Student: The target is a YgiT-type zinc finger domain protein from Euryarchaeota: MKCVICKHGELIPGVTSLLFEKNNSTVVIKSVPVHVCDNCGESYVPDETAEKIMALVESVEKQGIIIDVRNFSSEVPAVCS

The starting antibody Fv, numbered sequentially along each chain, is: VH: QVQLVQSGAEVKKPGSSVKVSCKASGGIIKVLAISWVRQAPGQGLEWMGWINLIEGNTNYAQKFQGRVIITADESSNTAYMELNSLKSEDTAVYYCAKHPREYAVSLQKLYFVGMKIWGQGTMVTVSS VL: DIVLTQTPLSLPVSLGDQASISCRSSQSVVDSEGNTWLHWYLQKPGQSPKLLIYKVSNRASGVPDRFSGSGSGTDFTLKISRVEAEDLGVYFCSQDLDPSSFTFGAGTKLELK

Folding the sequences together gives this model.
């Protein structure tokens, strides 16, 4: 897949740390799996990873947690199917 | 992986309304972008509109403006499509579909790309 | 609205054939950043549509590499290098450039001759 920004690089697997703020909560998630442009270095959070992150941030905020720092886990707290 | 489960088939009279539900599982509706697409028997796909709560947008195709209402309920994790003033031409299978997103980190820009996860479809029959 | 014209509307094939389906848009589906918002779906009989190719040439997860997309501007092509029985159904191109006006092509039925 070609990079959207530079339009020249290929997207390759990588990791990054991300910080999200929602209301009074701050969530720092380390070692997030991303796709990185091998030409310009831009990082992209894939859809399924972004969904897990947004669900986590929502959960942290609803629990009233002020700050949460963790490593990314593909096993986000269970949501009934 | 998000799954979308739609309400069951309905038979309606002309002039009435229908409200089709689309329940999300494996995800939270508030962080999704959901389109509604219909398919009349033997016909192609027709986009009706979408709801994107992340950006606070609801958009309707011009053909359905004024007749369609698309909503979402966070407490039940369900999106809805209501179509009013039904005609026989509204007989179709109605699908809900999730738009995947990609987030470009340094741009802080969100892209919605196609419709990847589809509900099973809801047949709505409008006949007198 | 952006009109998508698919050709052919019906494509009879034998298993193992190469298949090629065309989609032409009535106006550009390229945004100001150079992204082309043209996608392909397959609807197998009795099933919901499935996303095959997004943004012209990117295969969705789980889509075999015998599927490829190409094109630019207003002219786009989906190719299947070797048709298998599971590939039969109706193929739709779509565009979502304008968030208030998503459209689909009329569909191309890939069927055994």
């Amino acid at each position: 897949m070609k990079c959207v920004i530079c339009k020249h690089g290929e997207l390759i697997p990588g990791v990054t740390s991300l910080l999200f703020e929602k209301n009074n909560s701050t969530v720092v998630i380390k070692s997030v799996p991303v796709h990185v442009c091998d030409n310009c270095g831009e990082s992209y959070v894939p859809d399924e990873t972004a969904e897990k992150i947004m669900a986590l941030v929502e959960s942290v905020e609803k629990q009233g947690i002020i700050i949460d720092v963790r490593n990314f886990s593909s096993e986000v707290p269970a949501v009934c199917s | 992986q998000v799954q979308l489960v739609q309400s069951g088939a309905e038979v309606k009279k002309p002039g009435s309304s229908v409200k089709v539900s689309c329940k999300a599982s494996g995800g939270i509706i508030k962080v999704l972008a959901i389109s509604w697409v219909r398919q009349a028997p033997g016909q192609g796909l027709e986009w009706m509109g979408w709801i994107n709560l992340i950006e606070g947008n609801t958009n309707y195709a011009q053909k359905f403006q004024g007749r369609v209402i698309i909503t979402a309920d966070e407490s039940s994790n369900t999106a809805y499509m209501e179509l009013n003033s039904l005609k026989s031409e509204d007989t179709a299978v109605y699908y809900c579909a999730k738009h995947p997103r990609e987030y470009a980190v340094s741009l802080q820009k969100l892209y919605f790309v196609g419709m990847k996860i589809w509900g099973q479809g809801t047949m709505v029959t409008v006949s007198s | 609205d952006i009109v998508l014209t698919q050709t052919p509307l019906s494509l009879p094939v034998s298993l193992g054939d190469q298949a090629s389906i065309s989609c032409r848009s009535s106006q550009s589906v390229v945004d100001s950043e150079g992204n082309t918002w043209l996608h392909w779906y397959l609807q197998k009989p009795g099933q919901s549509p499935k996303l095959l190719i997004y943004k012209v040439s990117n295969r969705a997860s789980g889509v075999p590499d015998r599927f490829s997309g190409s094109g630019s501007g207003t002219d786009f092509t989906l190719k299947i290098s070797r048709v298998e029985a599971e590939d039969l159904g109706v193929y739709f191109c779509s565009q979502d450039l304008d968030p208030s006006s998503f459209t689909f092509g009329a569909g191309t039925k890939l069927e055994l001759k």

Tutor: All structures and binding changes here come from a computational model assessing predicted interfaces, not from measurement.

Student: What do heavy-chain R101G and Y103L do?

Tutor: Together they are predicted to be damaging. They remove a charge and an aromatic ring from CDR-H3, but neither design docks reliably, so contacts cannot explain the result.

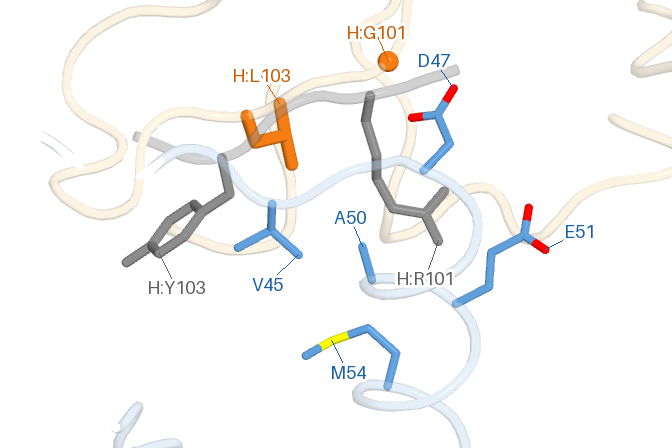
Heavy-chain R101G and Y103L (old side chains gray, new orange), with target Val45, Asp47, Ala50, Glu51 and Met54 in blue. Dashes in these pictures mark polar contacts in a single prediction; the text counts only contacts that most of the models share.

Student: And heavy-chain L32F with light-chain E33P?

Tutor: This candidate is expected to be a weaker binder than the start. Each chain's first CDR changes, but placement on the target remains too uncertain to interpret.

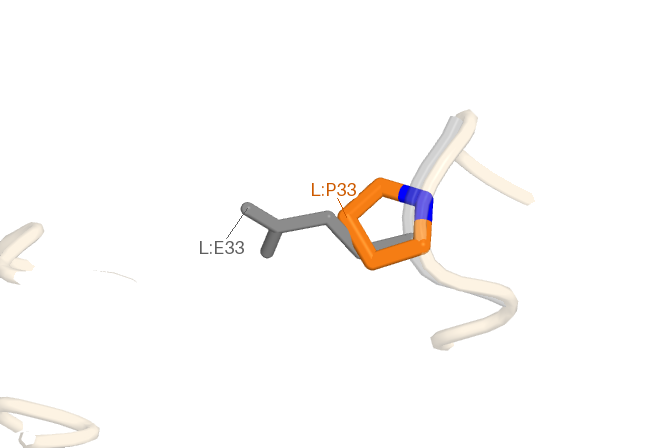
Light-chain E33P, with the old binder overlaid on the new pose.

Student: What about heavy-chain P100Q?

Tutor: It is predicted to be highly advantageous and becomes the current lead. A credible pose emerges, with Gln100 against target Asp47. Removing proline's backbone constraint may let CDR-H3 fit the target.

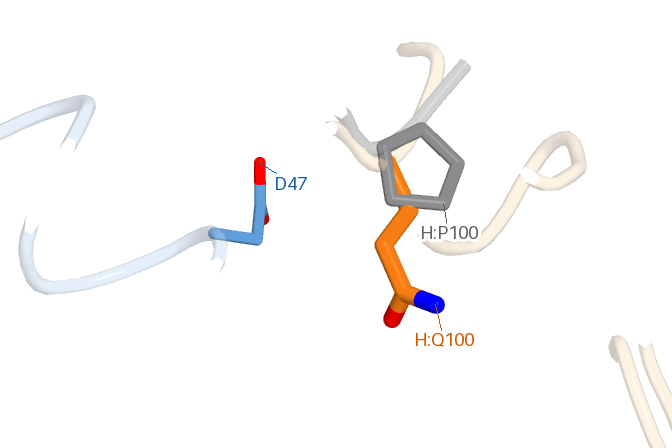
Heavy-chain P100Q beside target Asp47.

Student: Building on that, heavy-chain K30L?

Tutor: A much weaker binder is expected. This CDR-H1 position still touches target Glu58 and no longer puts a positive charge near target Lys22, but heavy-chain Ile28 and Arg101 lose packing against the target helix. Lysine may suit the acidic neighbor despite the repulsion.

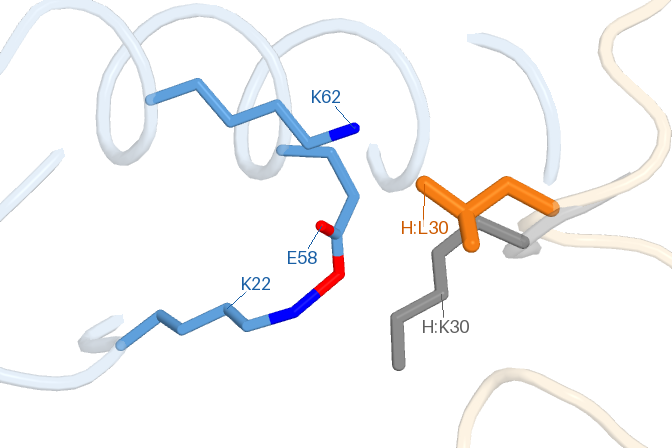
Heavy-chain K30L with target Lys22, Glu58 and Lys62.

Student: How does heavy-chain Y103S fare?

Tutor: It is predicted to be severely damaging. The tyrosine rests on target Phe20 and Val45 and forms a backbone hydrogen bond with the latter. With serine the pose becomes unreliable, suggesting that the ring anchors CDR-H3 on this hydrophobic patch.

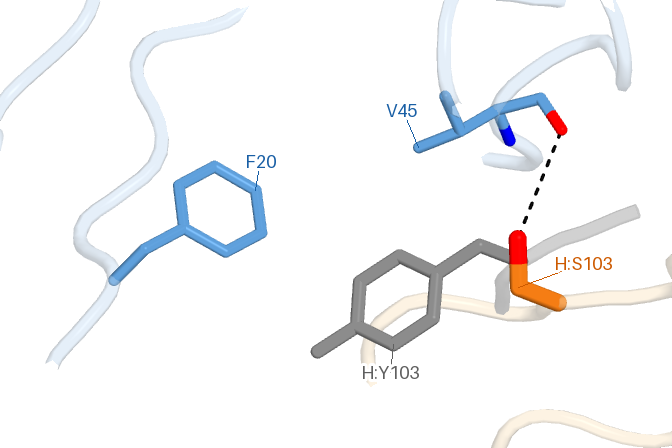
Heavy-chain Y103S with target Phe20 and Val45.

Student: And light-chain G34S?

Tutor: Expect a weaker binder. Either CDR-L1 residue only grazes target Lys7. Heavy-chain Lys98 gains packing on target Glu51, but heavy-chain Ile28 and Leu110 lose target Glu58 and Met54, respectively. Glycine's flexibility may matter indirectly.

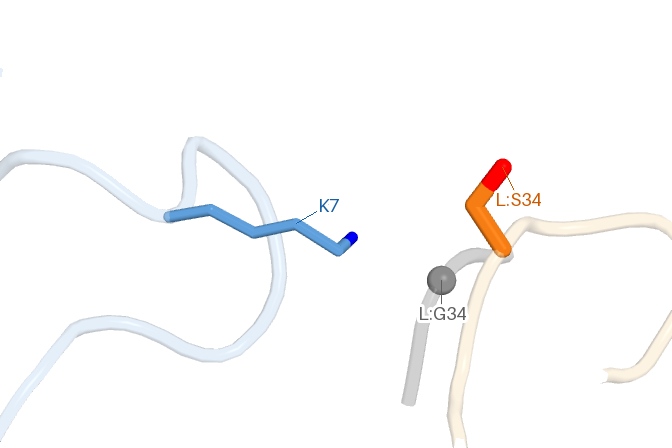
Light-chain G34S near target Lys7.

Student: What happens with heavy-chain V105S?

Tutor: The candidate is expected to be a far weaker binder. Valine packs against target Leu18 and Ser43, while its backbone bonds to target Glu42 and Ser43. Serine leaves no dependable pose, so nonpolar packing probably supports this strand pairing.

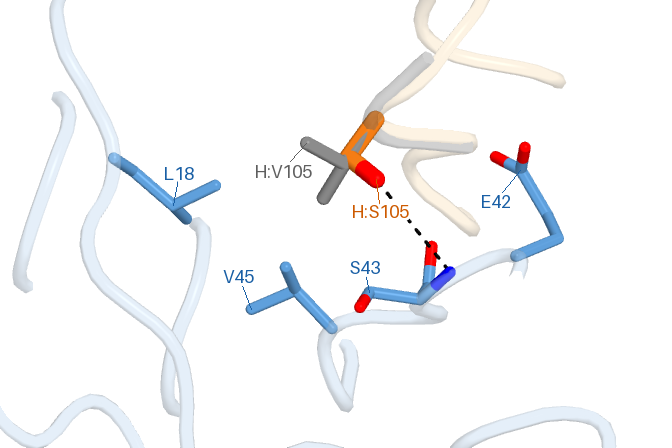
Heavy-chain V105S with target Leu18, Glu42, Ser43 and Val45.

Student: What about light-chain N35V?

Tutor: It is predicted to be strongly damaging. Asparagine brushes target Val4 and Lys7, and valine also brushes Ile5, which explains little. Despite new contacts elsewhere, heavy-chain Arg101 loses its backbone pairing with target Asp47, and helix packing thins, possibly reflecting a shifted pose.

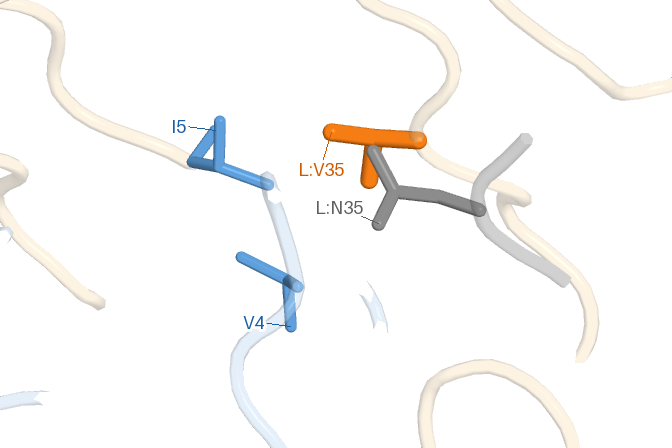
Light-chain N35V near target Val4 and Ile5.

Student: And light-chain W37Y?

Tutor: This is expected to be a stronger binder and becomes the current lead. Neither framework residue keeps contact with the target. However, heavy-chain Lys116 gains a salt bridge to target Asp47, and light-chain Asn35 settles against target Val4. The smaller ring may let nearby loops adjust.

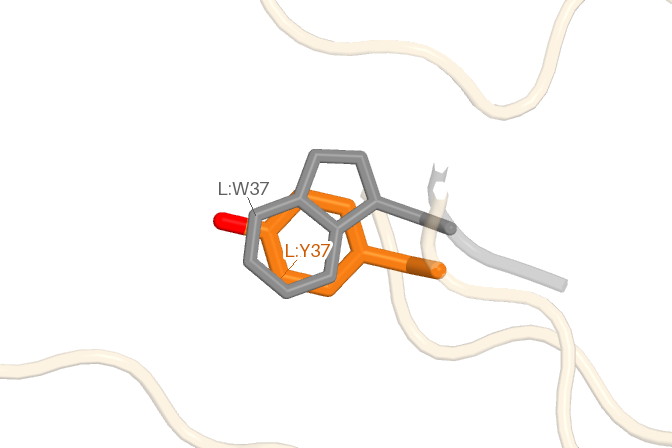
The light-chain W37Y replacement.

Student: How about heavy-chain I28V with S106Y?

Tutor: The pair is predicted to be tolerated, without gain, so the current lead stays. The shorter valine keeps target Ala55 but loses Glu58. Tyrosine trades serine's side-chain hydrogen bond to target Glu42 for packing, retaining the backbone bond. Its neighbors gain contacts with that glutamate while heavy-chain Lys116 loses its salt bridge, so the effects may cancel.

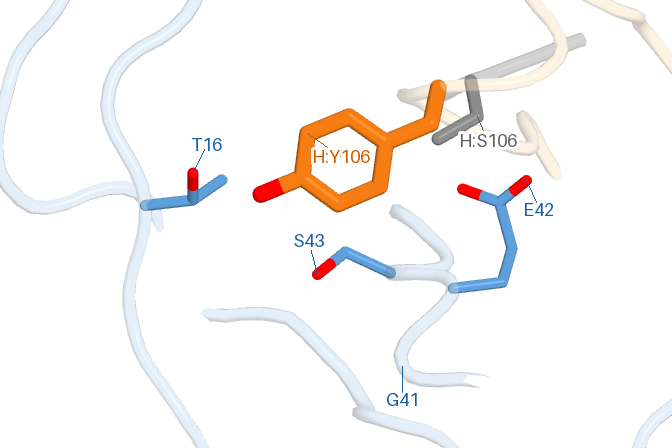
Heavy-chain S106Y with target Thr16, Gly41, Glu42 and Ser43.

Student: What does heavy-chain L32A do?

Tutor: That replacement is predicted to be damaging. Leucine reaches target Glu51, whereas alanine makes no lasting contact, and heavy-chain Lys98 loses its salt bridge to target Asp47. Leucine's bulk may brace the loops against the helix.

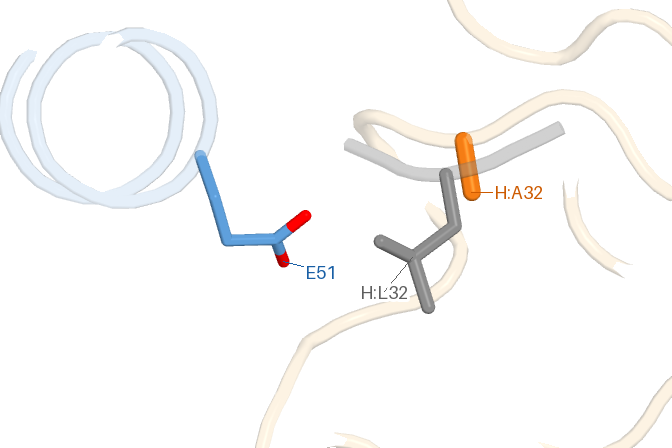
Heavy-chain L32A beside target Glu51.

Student: And heavy-chain A104I with light-chain A60L?

Tutor: Together they are predicted to be advantageous, and both enter the current lead. Where alanine touches only target Tyr44, heavy-chain Ile104 also reaches target Ile5 and Glu42. Heavy-chain Glu102 gains packing on that tyrosine too. Light-chain position 60, in the framework, has no stable target contact either way. Fuller packing by isoleucine is a plausible cause, but neither replacement is tested alone.

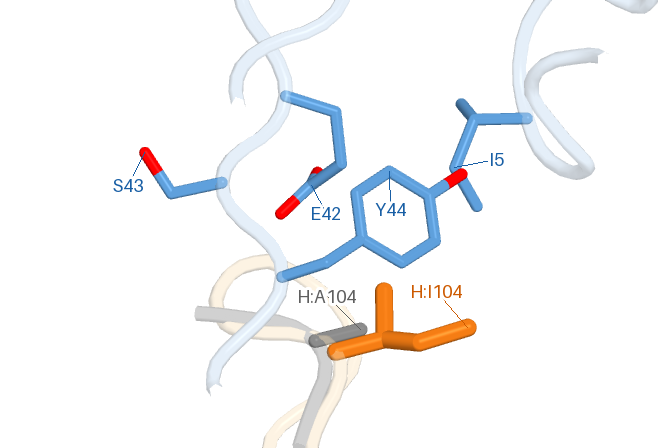
Heavy-chain A104I with target Ile5, Glu42, Ser43 and Tyr44.

Student: What about heavy-chain R101H?

Tutor: It is predicted to be tolerated, leaving the current lead in place. Arginine forms salt bridges with target Asp47 and Glu51. Histidine loses these, along with packing on target Ala50 and Met54, but hydrogen-bonds to the aspartate and still touches the glutamate. The preserved backbone bonds to target Asp47 may matter more than charge.

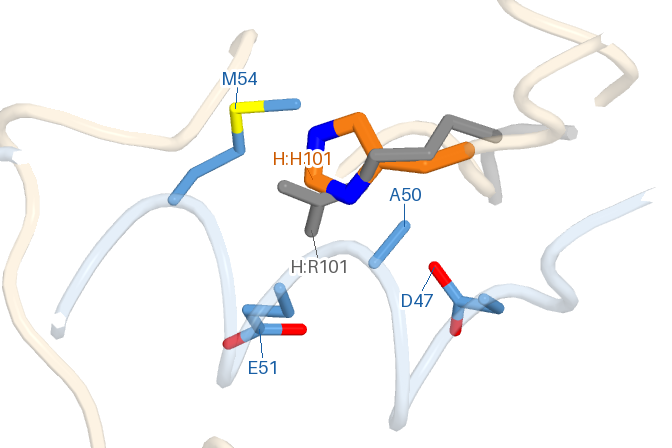
Heavy-chain R101H with target Asp47, Ala50, Glu51 and Met54.

Student: And heavy-chain N52D?

Tutor: A weaker binder is expected. Neither CDR-H2 residue consistently touches the target, so direct contacts give no explanation. Heavy-chain Ile28 loses target Ala55 and Glu58, hinting at an indirect effect of the added negative charge.

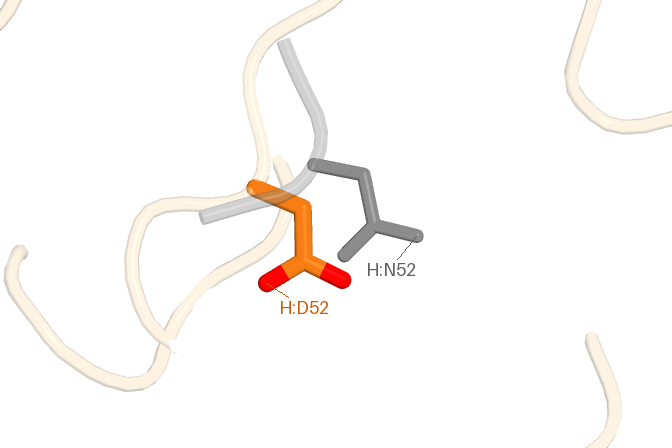
The heavy-chain N52D replacement.

Student: How does heavy-chain I54R compare?

Tutor: It is predicted to be damaging. Arginine keeps isoleucine's contact with target Met54 and adds a salt bridge to target Glu58, but approaches the positive target Lys22. Heavy-chain Arg101 also loses its bridge to target Asp47. Those costs may outweigh the new attraction.

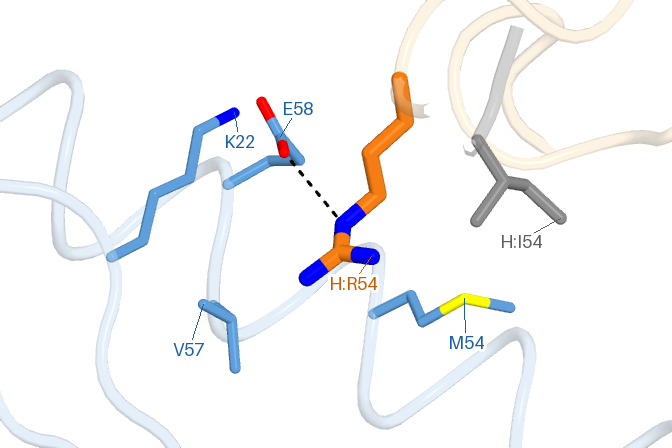
Heavy-chain I54R with target Lys22, Met54, Val57 and Glu58.

Student: What if heavy-chain R101H comes with light-chain E33D?

Tutor: The combination is predicted to be tolerated, with no advantage to carry forward. Histidine behaves as before, and the shorter aspartate loses glutamate's backbone hydrogen bond with target Lys7, which therefore seems dispensable.

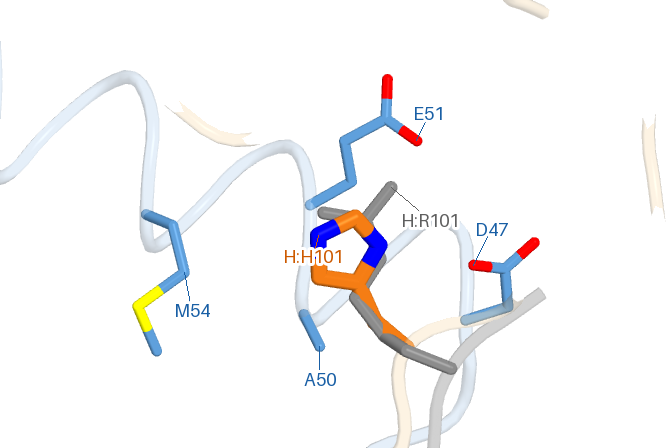
Heavy-chain R101H in this pair, with target Asp47, Ala50, Glu51 and Met54.

Student: And light-chain N35H?

Tutor: Binding is expected to be about the same, and the current lead stands. Histidine lies against target Val4 just as asparagine does. Given valine's earlier result, this position may prefer a polar side chain or disfavor branching near the backbone.

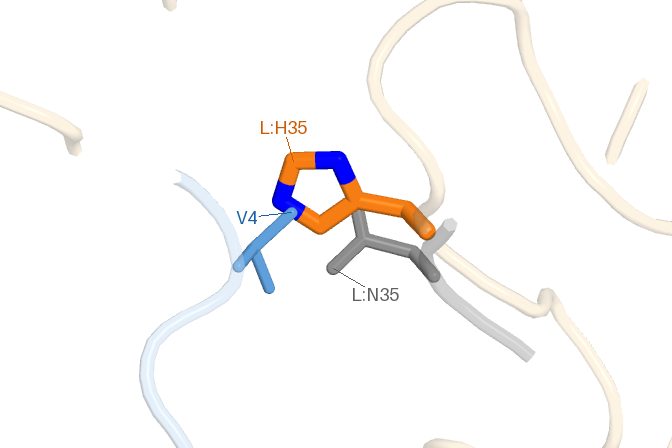
Light-chain N35H beside target Val4.

Student: What about heavy-chain V105P?

Tutor: This candidate is expected to be a weaker binder. Proline keeps the packing on target Leu18 and Ser43 and adds Val45, but the backbone bonds to target Glu42 and Ser43 disappear. Proline lacks an amide hydrogen, which probably undermines strand pairing.

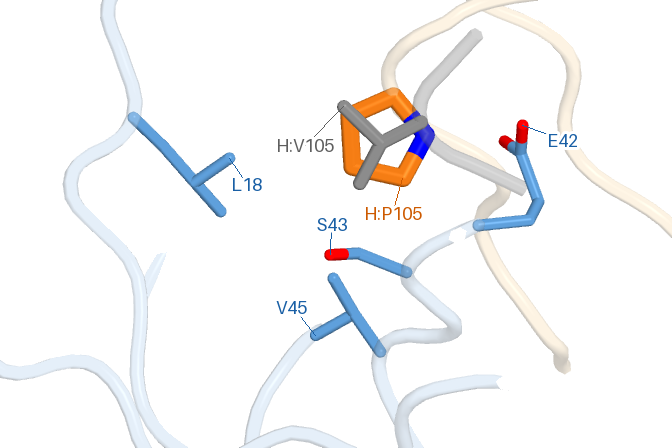
Heavy-chain V105P with target Leu18, Glu42, Ser43 and Val45.

Student: Which design is best overall?

Tutor: The one carrying heavy-chain P100Q and A104I with light-chain W37Y and A60L. It has a confidently modelled interface and is expected to be a much stronger binder than the start: VH: QVQLVQSGAEVKKPGSSVKVSCKASGGIIKVLAISWVRQAPGQGLEWMGWINLIEGNTNYAQKFQGRVIITADESSNTAYMELNSLKSEDTAVYYCAKHQREYIVSLQKLYFVGMKIWGQGTMVTVSS VL: DIVLTQTPLSLPVSLGDQASISCRSSQSVVDSEGNTYLHWYLQKPGQSPKLLIYKVSNRLSGVPDRFSGSGSGTDFTLKISRVEAEDLGVYFCSQDLDPSSFTFGAGTKLELK

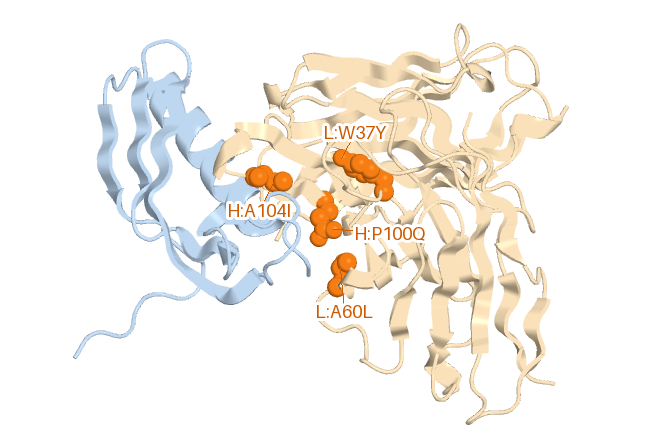
The final complex, with target pale blue, binder pale orange and replaced side chains as orange spheres.

Student: So what does this target want from a binder?

Tutor: The predictions favor a CDR-H3 that pairs its backbone with the target strand from Glu42 to Val45 and covers the nearby hydrophobic surface. On the heavy chain, that suggests an aromatic ring at 103, probably a larger nonpolar residue at 104, and a nonpolar residue with a free backbone NH at 105, with glutamine rather than proline at 100.

At the target helix, Asp47 and Glu51 meet a positive cluster of heavy-chain Lys98, Arg101 and Lys116, though histidine also serves at 101. Heavy-chain Leu32 and Ile54 supply nonpolar packing, and lysine is preferred to leucine at 30. On the light chain, the predictions favor glycine at 34, asparagine or histidine at 35, and tyrosine at 37.

They argue against serine at heavy-chain 103 or 105, proline within the paired strand, trimming heavy-chain Leu32 to alanine, and adding charge to CDR-H2 through N52D or I54R, even when a new salt bridge forms.